# Designing an antibody Fv against glutaredoxin

The target is glutaredoxin from Pseudomonadota: MAKITIYTTMFCPYCIRAKKLLKSKGQEFEEIDIGEHPRERAVMMEKAGGARTVPQIFIGDRHVGGCDDLYALERAGKLDPLLA

The starting heavy chain (HC) and light chain (LC), each numbered sequentially, are: VH: QVQLQQSDAELVKPGASVKISCKASGYTITDYLMHWAKQKPEQGLEWIGYIDPETGNTKYNEKFKGKATLTADKSSSTAYMQLNSLTSEDSAVYFCKRQYIPHWGQGTTLTVSS VL: DIQMTQSPASLSVSVGETVTITCRASENIRDFLAWYQQKQGKSPQLLVYAADNLVDGVPSRFSGSGSGTQYSLKINSLQSEDFGSYYCQHDLRFTMTFGGGTRLEIK

Predicted structure:
Amino acid sequence: MAKITIYTTMFCPYCIRAKKLLKSKGQEFEEIDIGEHPRERAVMMEKAGGARTVPQIFIGDRHVGGCDDLYALERAGKLDPLLA
Amino acid sequence: QVQLQQSDAELVKPGASVKISCKASGYTITDYLMHWAKQKPEQGLEWIGYIDPETGNTKYNEKFKGKATLTADKSSSTAYMQLNSLTSEDSAVYFCKRQYIPHWGQGTTLTVSS
Amino acid sequence: DIQMTQSPASLSVSVGETVTITCRASENIRDFLAWYQQKQGKSPQLLVYAADNLVDGVPSRFSGSGSGTQYSLKINSLQSEDFGSYYCQHDLRFTMTFGGGTRLEIK
């Protein structure tokens, strides 16, 4: 099973929604809070190719993107193969 | 410790312009969008728009295009809202509000009076 | 644009009563719904975000619920400090549209 990392902040509805999808798939994930944590924000941005927004989701070495990107994979039937 | 400190109340004449400031402390201003909202006395809240202080990119409620201009100064950690061609309809309390936190500025009362 | 219809506009109730305020969106807002309390002369305070997530430090007598186009804020066993105005707000696509507000007054 691939390791999942999600970068988030407090009070972020997109972050809540992304986590709900991953939980609905029975997945555990590492959540890294970047709120008022500039070092963690910098790590996220470097790994995400400069993306500044949350959430940012990684499945194994793959950068999936944000909440809408995760849901797009789900709608296309492409999320489950990445989680296997 | 996040604080949004807004500039003092303003009393101005119709036709003038005003620039309201929102100074951010306790975080890096470029990390989050800054929203602005309007509240007329005994009325509800209206969203004006936001600015991304990192890029200067803005989004406005259509109702406020041409009325409000949002800017930010990274070096002073301050967001600004300029209101142009003031009328009595612009008399309101104006708030700044950071994305992803419950903190709002304390509000700036604008009174447009002849 | 997404319209938010909040009801009731005002309520006159006694301490100890249970209050429900509702908010209806003109389209599915996928739980992108927040609730605010505002005291006279003060800035709004966030109570609930993402429909049902209570902010730390907000009393547990407050709860949010709903999905799709219909959402509610419930206040159980109303306390004297709960009087004021309440607003729903959607934040789908980084915009902020507020409901018309509910003024909650002591009977």

All structures and binding effects described here are computed predictions, not laboratory measurements.

## The light chain and the target's P13–K20 helix

What does LC F32L+L92D do to the starting design? The modelled interface improves, and this becomes the working design. In CDR-L1, the smaller leucine keeps the phenylalanine's packing against target P13 and Y14 but gives up R17. LC position 92, in CDR-L3, only grazes target Y14 before and after, while HC Y100 gains packing and a backbone hydrogen bond with target V54. Neither change can be credited alone.

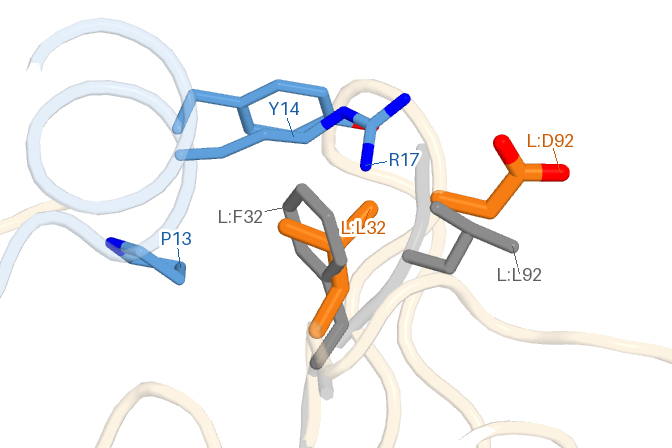
LC F32L+L92D near target P13, Y14 and R17, with old side chains gray, new ones orange and target residues blue. Each close-up shows one of several predicted models, with close polar atoms joined by dashes; some don't hold up in repeat predictions, and the text doesn't count them.

How does LC R30Y+Y49H+R93N fare? Predicted affinity is much lower. Both LC arginines had formed salt bridges with target D68, and framework residue LC Y49 had rested against target F11 and I16. The variant cannot be placed reliably, so its contacts are unknown.

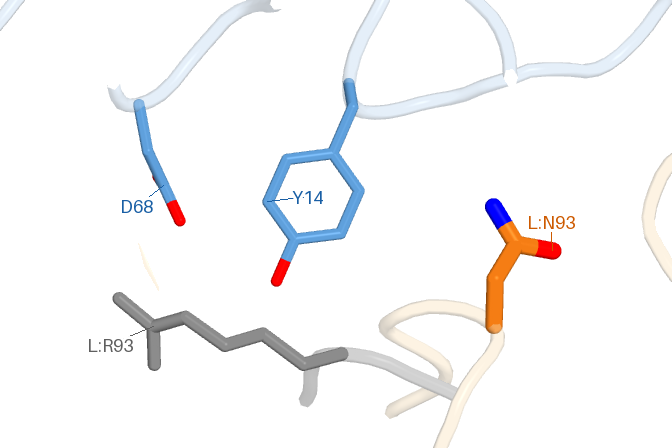
LC R93N, overlaid on the working design's pose, near target Y14 and D68.

What about LC Y49L alone? It is predicted to be helpful and joins the working design. Leucine retains target F11 and I16 and also reaches C12 and P13. A compact, branched side chain seems to fit this nonpolar patch better than tyrosine, even though HC I101 and LC V55 lose some packing.

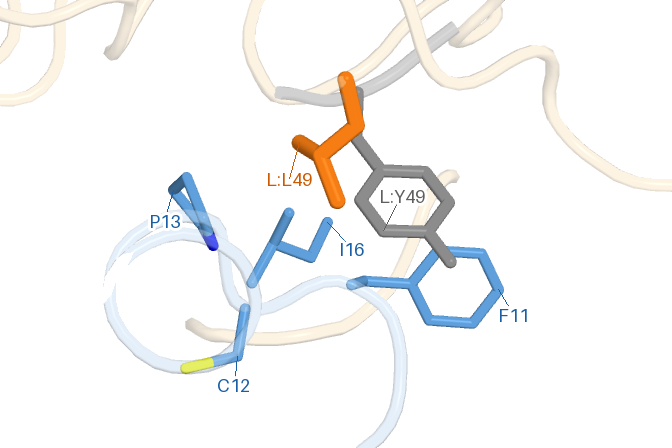
LC Y49L beside target F11, C12, P13 and I16.

## The heavy chain and the target's T9, R41 and R52

What happens with HC Y100R in CDR-H3? The modelled interface deteriorates sharply. Tyrosine lies against target T9, C12 and V54 and hydrogen-bonds to the V54 backbone, whereas arginine packs only against P13. A long, positive side chain probably suits this largely uncharged site poorly.

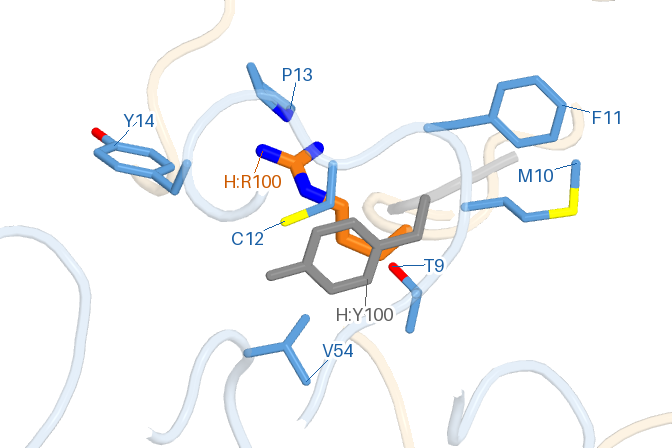
HC Y100R with target T9, C12, P13 and V54.

Does HC D31R+R98T+Y100T make a difference? It is predicted to be very harmful. In CDR-H1, HC position 31 exchanges a salt bridge with target R41 for a close approach of like charges, although it picks up target E36. HC T98 loses the arginine's bridge to E36, and HC T100 hardly reaches the target. Any of these could contribute.

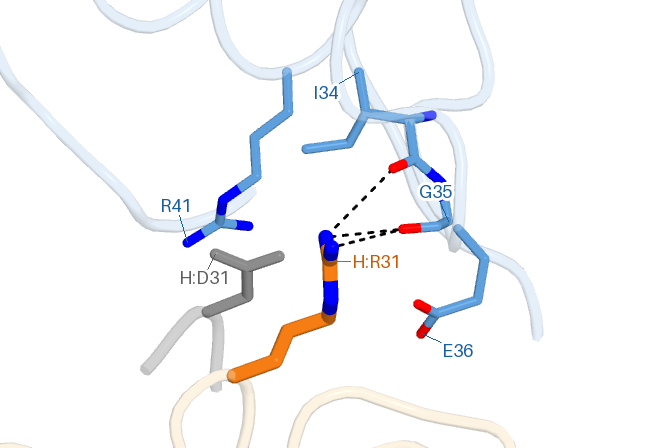
HC D31R near target G35, E36 and R41.

What is the effect of HC Y32I? Predicted affinity is lower. This CDR-H1 tyrosine only brushes target I34, G35, E36 and R41, and isoleucine makes no lasting contact. So small a loss does not readily explain the result; the ring may help shape the loop.

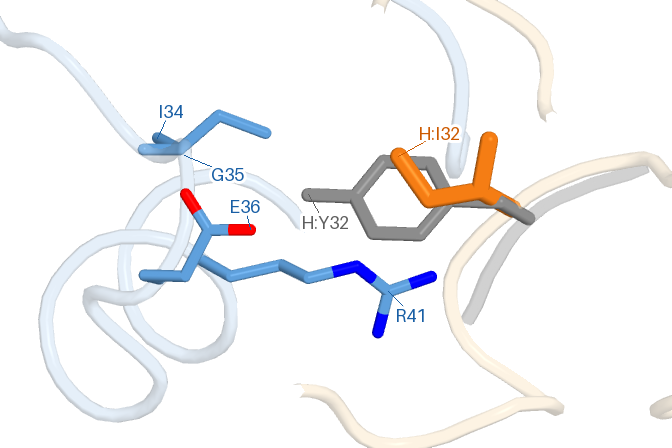
HC Y32I near target I34, G35, E36 and R41.

And HC Y32S+D52T? The modelled interface deteriorates greatly. Neither new residue holds on to the target, and CDR-H2 loses the salt bridge from HC D52 to target R52. HC E54 also slips off that arginine, and HC Y100 loses its hydrogen bond to target V54, suggesting that the disturbance spreads.

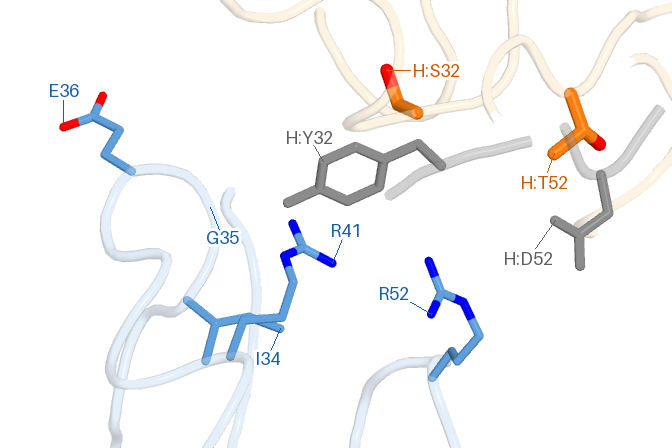
HC Y32S+D52T with target E36, R41 and R52.

## Both chains, from the central patch to the charged edges

Where does HC Y100K + LC L49N lead? Predicted affinity is far lower, and no dependable binding pose emerges. Both original residues touch target C12 and its neighbors, so charged and polar replacements plausibly undermine the central packing.

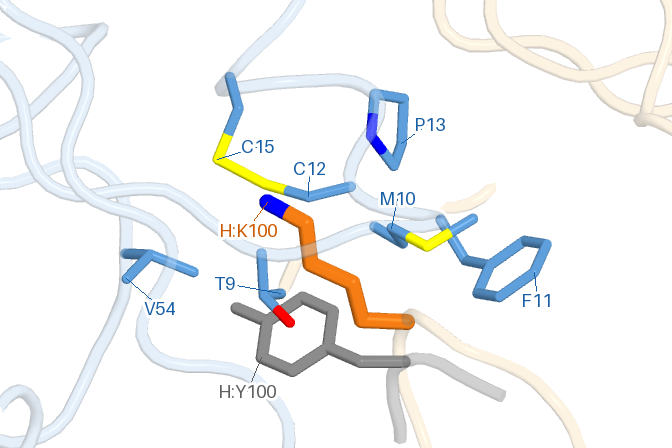
HC Y100K, overlaid on the working design's pose, near target T9, C12 and V54.

What comes of LC R30E+A50M+R93V? This trial is predicted to be very harmful. LC E30 turns a like-charge encounter with target R17 into a salt bridge, but the bridges to target D68 disappear. In CDR-L2, methionine keeps alanine's contacts with target P13 and I16 and extends to R17. Crowding there, or the lost charge pairing, may outweigh the gains.

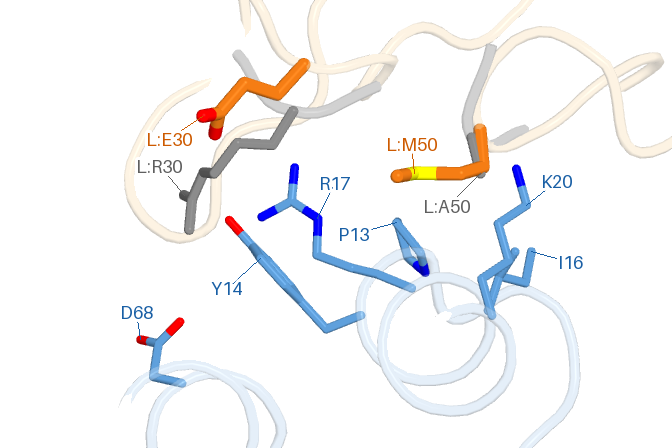
LC R30E+A50M with target P13, I16, R17 and D68.

How does the design respond to HC Y32D? The modelled interface deteriorates. Aspartate finds no steady partner despite the nearby target R41. HC R98 also loses its bridge to target E36, and HC Y100 its packing against target C12, which fits a supporting role for HC Y32.

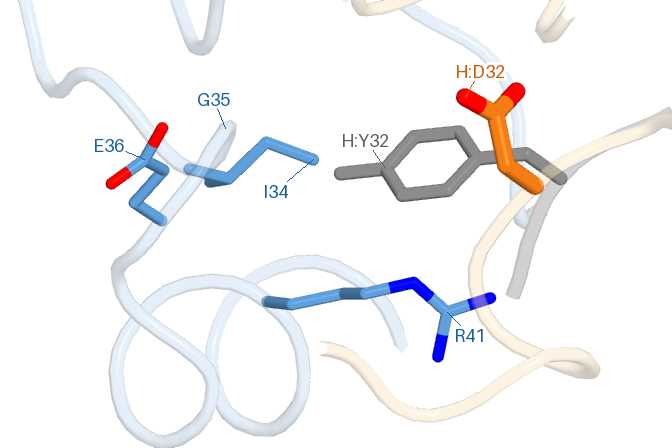
HC Y32D near target I34, G35, E36 and R41.

## CDR-L3 and the target's Y14

Does LC R93S matter? It is predicted to be harmless, but brings no gain and is not kept. The backbone hydrogen bond to target Y14 survives, as it needs no particular side chain. The salt bridge to target D68 goes and appears dispensable, perhaps because LC R30 still pairs with that residue.

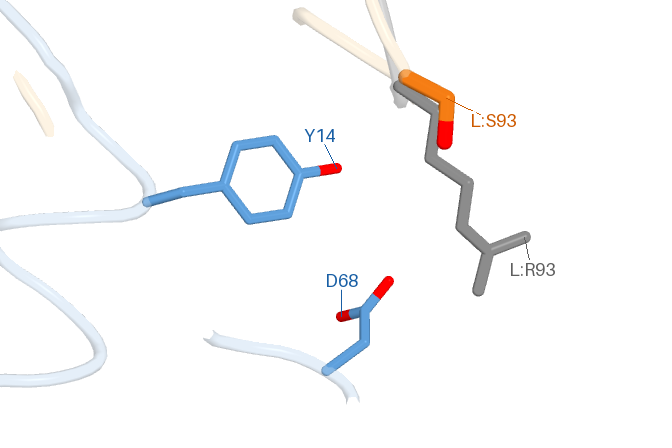
LC R93S near target Y14 and D68.

What if the change is LC R93Y? Predicted affinity is about the same, and the working design stands. Tyrosine settles against target Y14 and T53 and hydrogen-bonds to the V54 backbone. Meanwhile HC Y100 loses its bond to V54 and LC F94 its contact with T53, so the gains and losses may cancel.

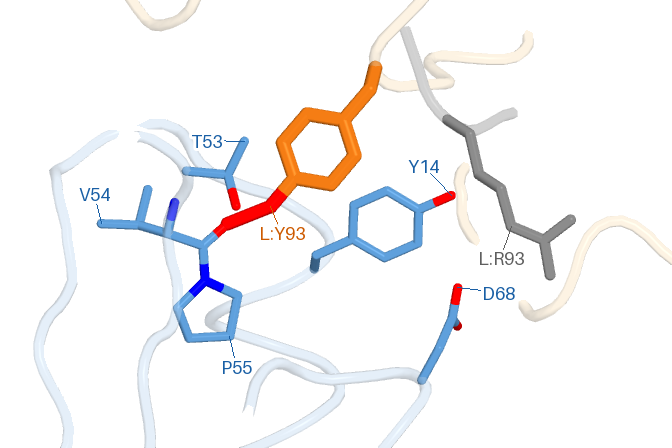
LC R93Y with target Y14, T53, V54 and D68.

How does HC D31Y + LC R93V compare? The modelled interface holds roughly level, and the pair is not adopted. HC Y31 lies against target E36 and R41, and LC V93 against target P13 and Y14. This packing, with new hydrogen bonding from HC T28 to target E36, may offset the lost salt bridges to R41, E36 and D68.

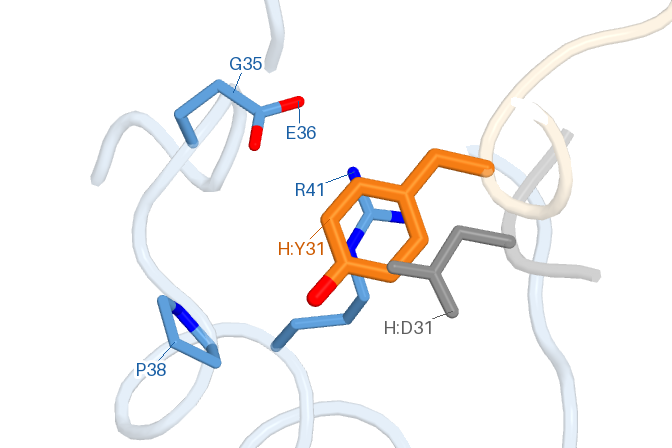
HC D31Y near target E36 and R41.

## CDR-H3 and its light-chain neighbors

What follows from HC Y32R+Y100S + LC L49V? Predicted affinity is lower. HC R32 hydrogen-bonds to the target G35 backbone but brings positive charge close to R41. HC S100 has no stable contact, and the shorter LC V49 keeps target F11, P13 and I16 while missing C12. Thinner central packing is one likely cost.

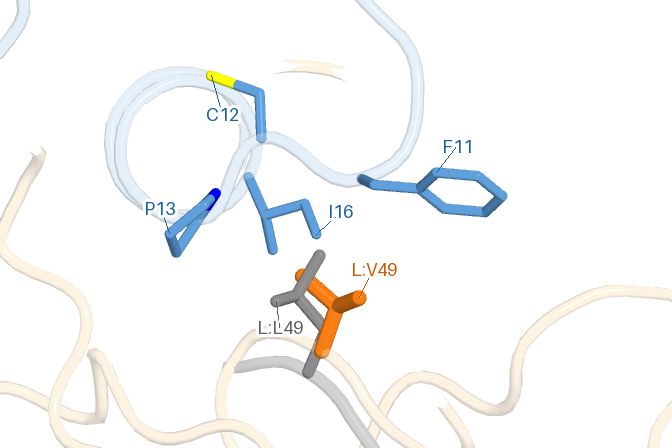
LC L49V beside target F11, C12, P13 and I16.

What does HC Y100Q+P102Q + LC F94N do? The combination is predicted to be harmful. HC Q102 still meets target F11 as proline did, but HC Q100 merely skims the surface that tyrosine covered, and LC N94 loses phenylalanine's contact with target T53. The amides apparently fail to make up for the rings.

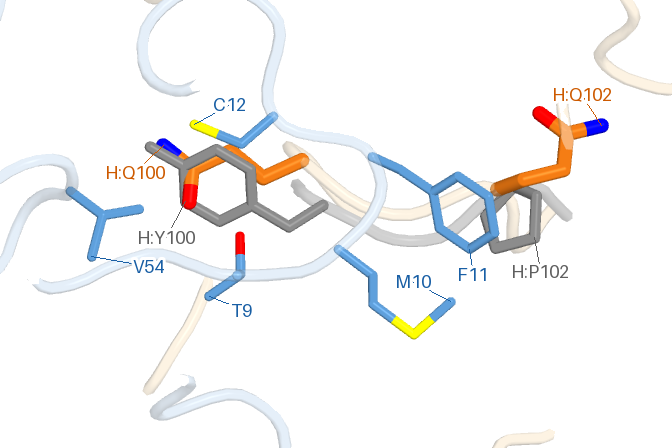
HC Y100Q+P102Q with target T9, F11, C12 and V54.

How does HC Y100D + LC R30K+M96W turn out? Predicted affinity is higher, and all three changes enter the working design. HC D100 gives up target V54 but hydrogen-bonds to T9 and sits against F11 and C12, so a short hydrogen-bond acceptor may suit this site. LC K30 preserves arginine's contacts with target R17 and D68 without the close like-charge approach to R17. LC position 96, in CDR-L3, makes no steady target contact as either residue. The trial does not separate their contributions.

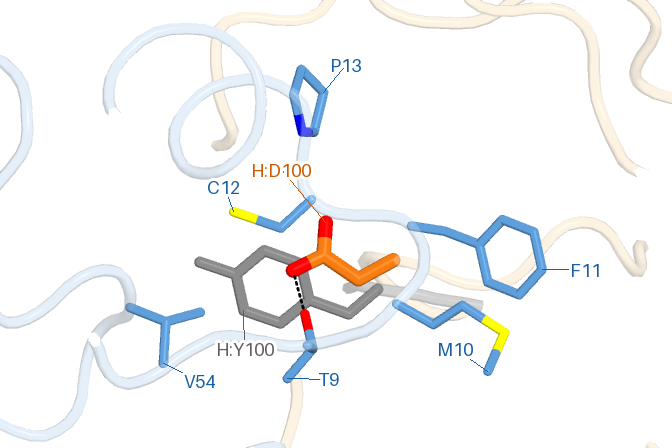
HC Y100D with target T9, F11, C12 and V54.

What about HC D100F + LC A50Y+N53R? The modelled interface deteriorates markedly, and the changes are discarded. HC F100 restores tyrosine-like packing but cannot hydrogen-bond to target T9. LC R53 touches target I16 as asparagine did. LC Y50 spreads onto target R17 and K20, while LC K30 loses its bridge to target D68. Bulk at LC position 50 is again a suspect, though an unproven one.

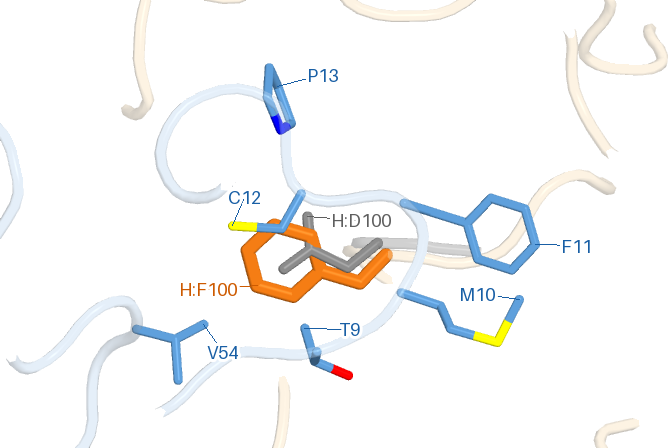
HC D100F with target T9, C12 and V54.

## The whole interface

The best design carries HC Y100D + LC R30K+F32L+Y49L+L92D+M96W. Its interface is modelled with confidence, and its predicted affinity is much higher than that of the starting design.

Its sequence is: VH: QVQLQQSDAELVKPGASVKISCKASGYTITDYLMHWAKQKPEQGLEWIGYIDPETGNTKYNEKFKGKATLTADKSSSTAYMQLNSLTSEDSAVYFCKRQDIPHWGQGTTLTVSS VL: DIQMTQSPASLSVSVGETVTITCRASENIKDLLAWYQQKQGKSPQLLVLAADNLVDGVPSRFSGSGSGTQYSLKINSLQSEDFGSYYCQHDDRFTWTFGGGTRLEIK

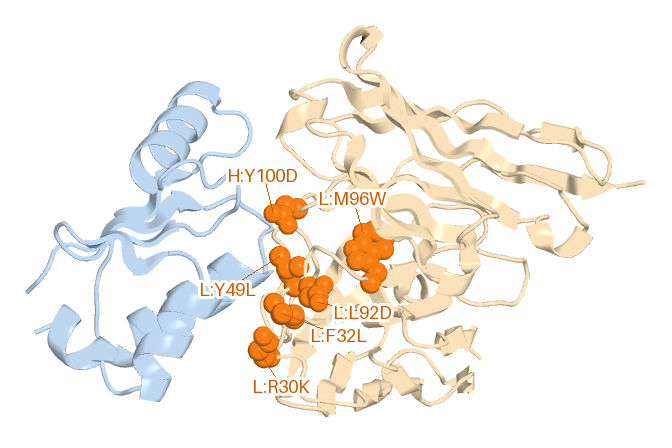
The final complex, with the target pale blue, the binder pale orange and side chains that differ from the start as orange spheres.

What does this target want from a binder? The predictions favor compact nonpolar side chains over target F11, P13, Y14 and I16, supplied by LC L32, L49 and A50 and HC P102. The evidence is clearest for LC L49. At HC position 100, they favor a residue that both packs and hydrogen-bonds, as tyrosine and aspartate do.

Around that center, the favored design pairs HC D31 with target R41, HC D52 with target R52, HC R98 with target E36, LC K30 with target D68 and LC D52 with target K20. Not every bridge appears essential, and LC position 93 accepts side chains as different as serine and tyrosine.

The predictions argue against arginine at HC position 100 and against replacing HC Y32, despite its modest contacts. More tentatively, since these changes come only in combinations, they disfavor positive charge beside target R41, polar residues at LC position 49 and bulk at LC position 50.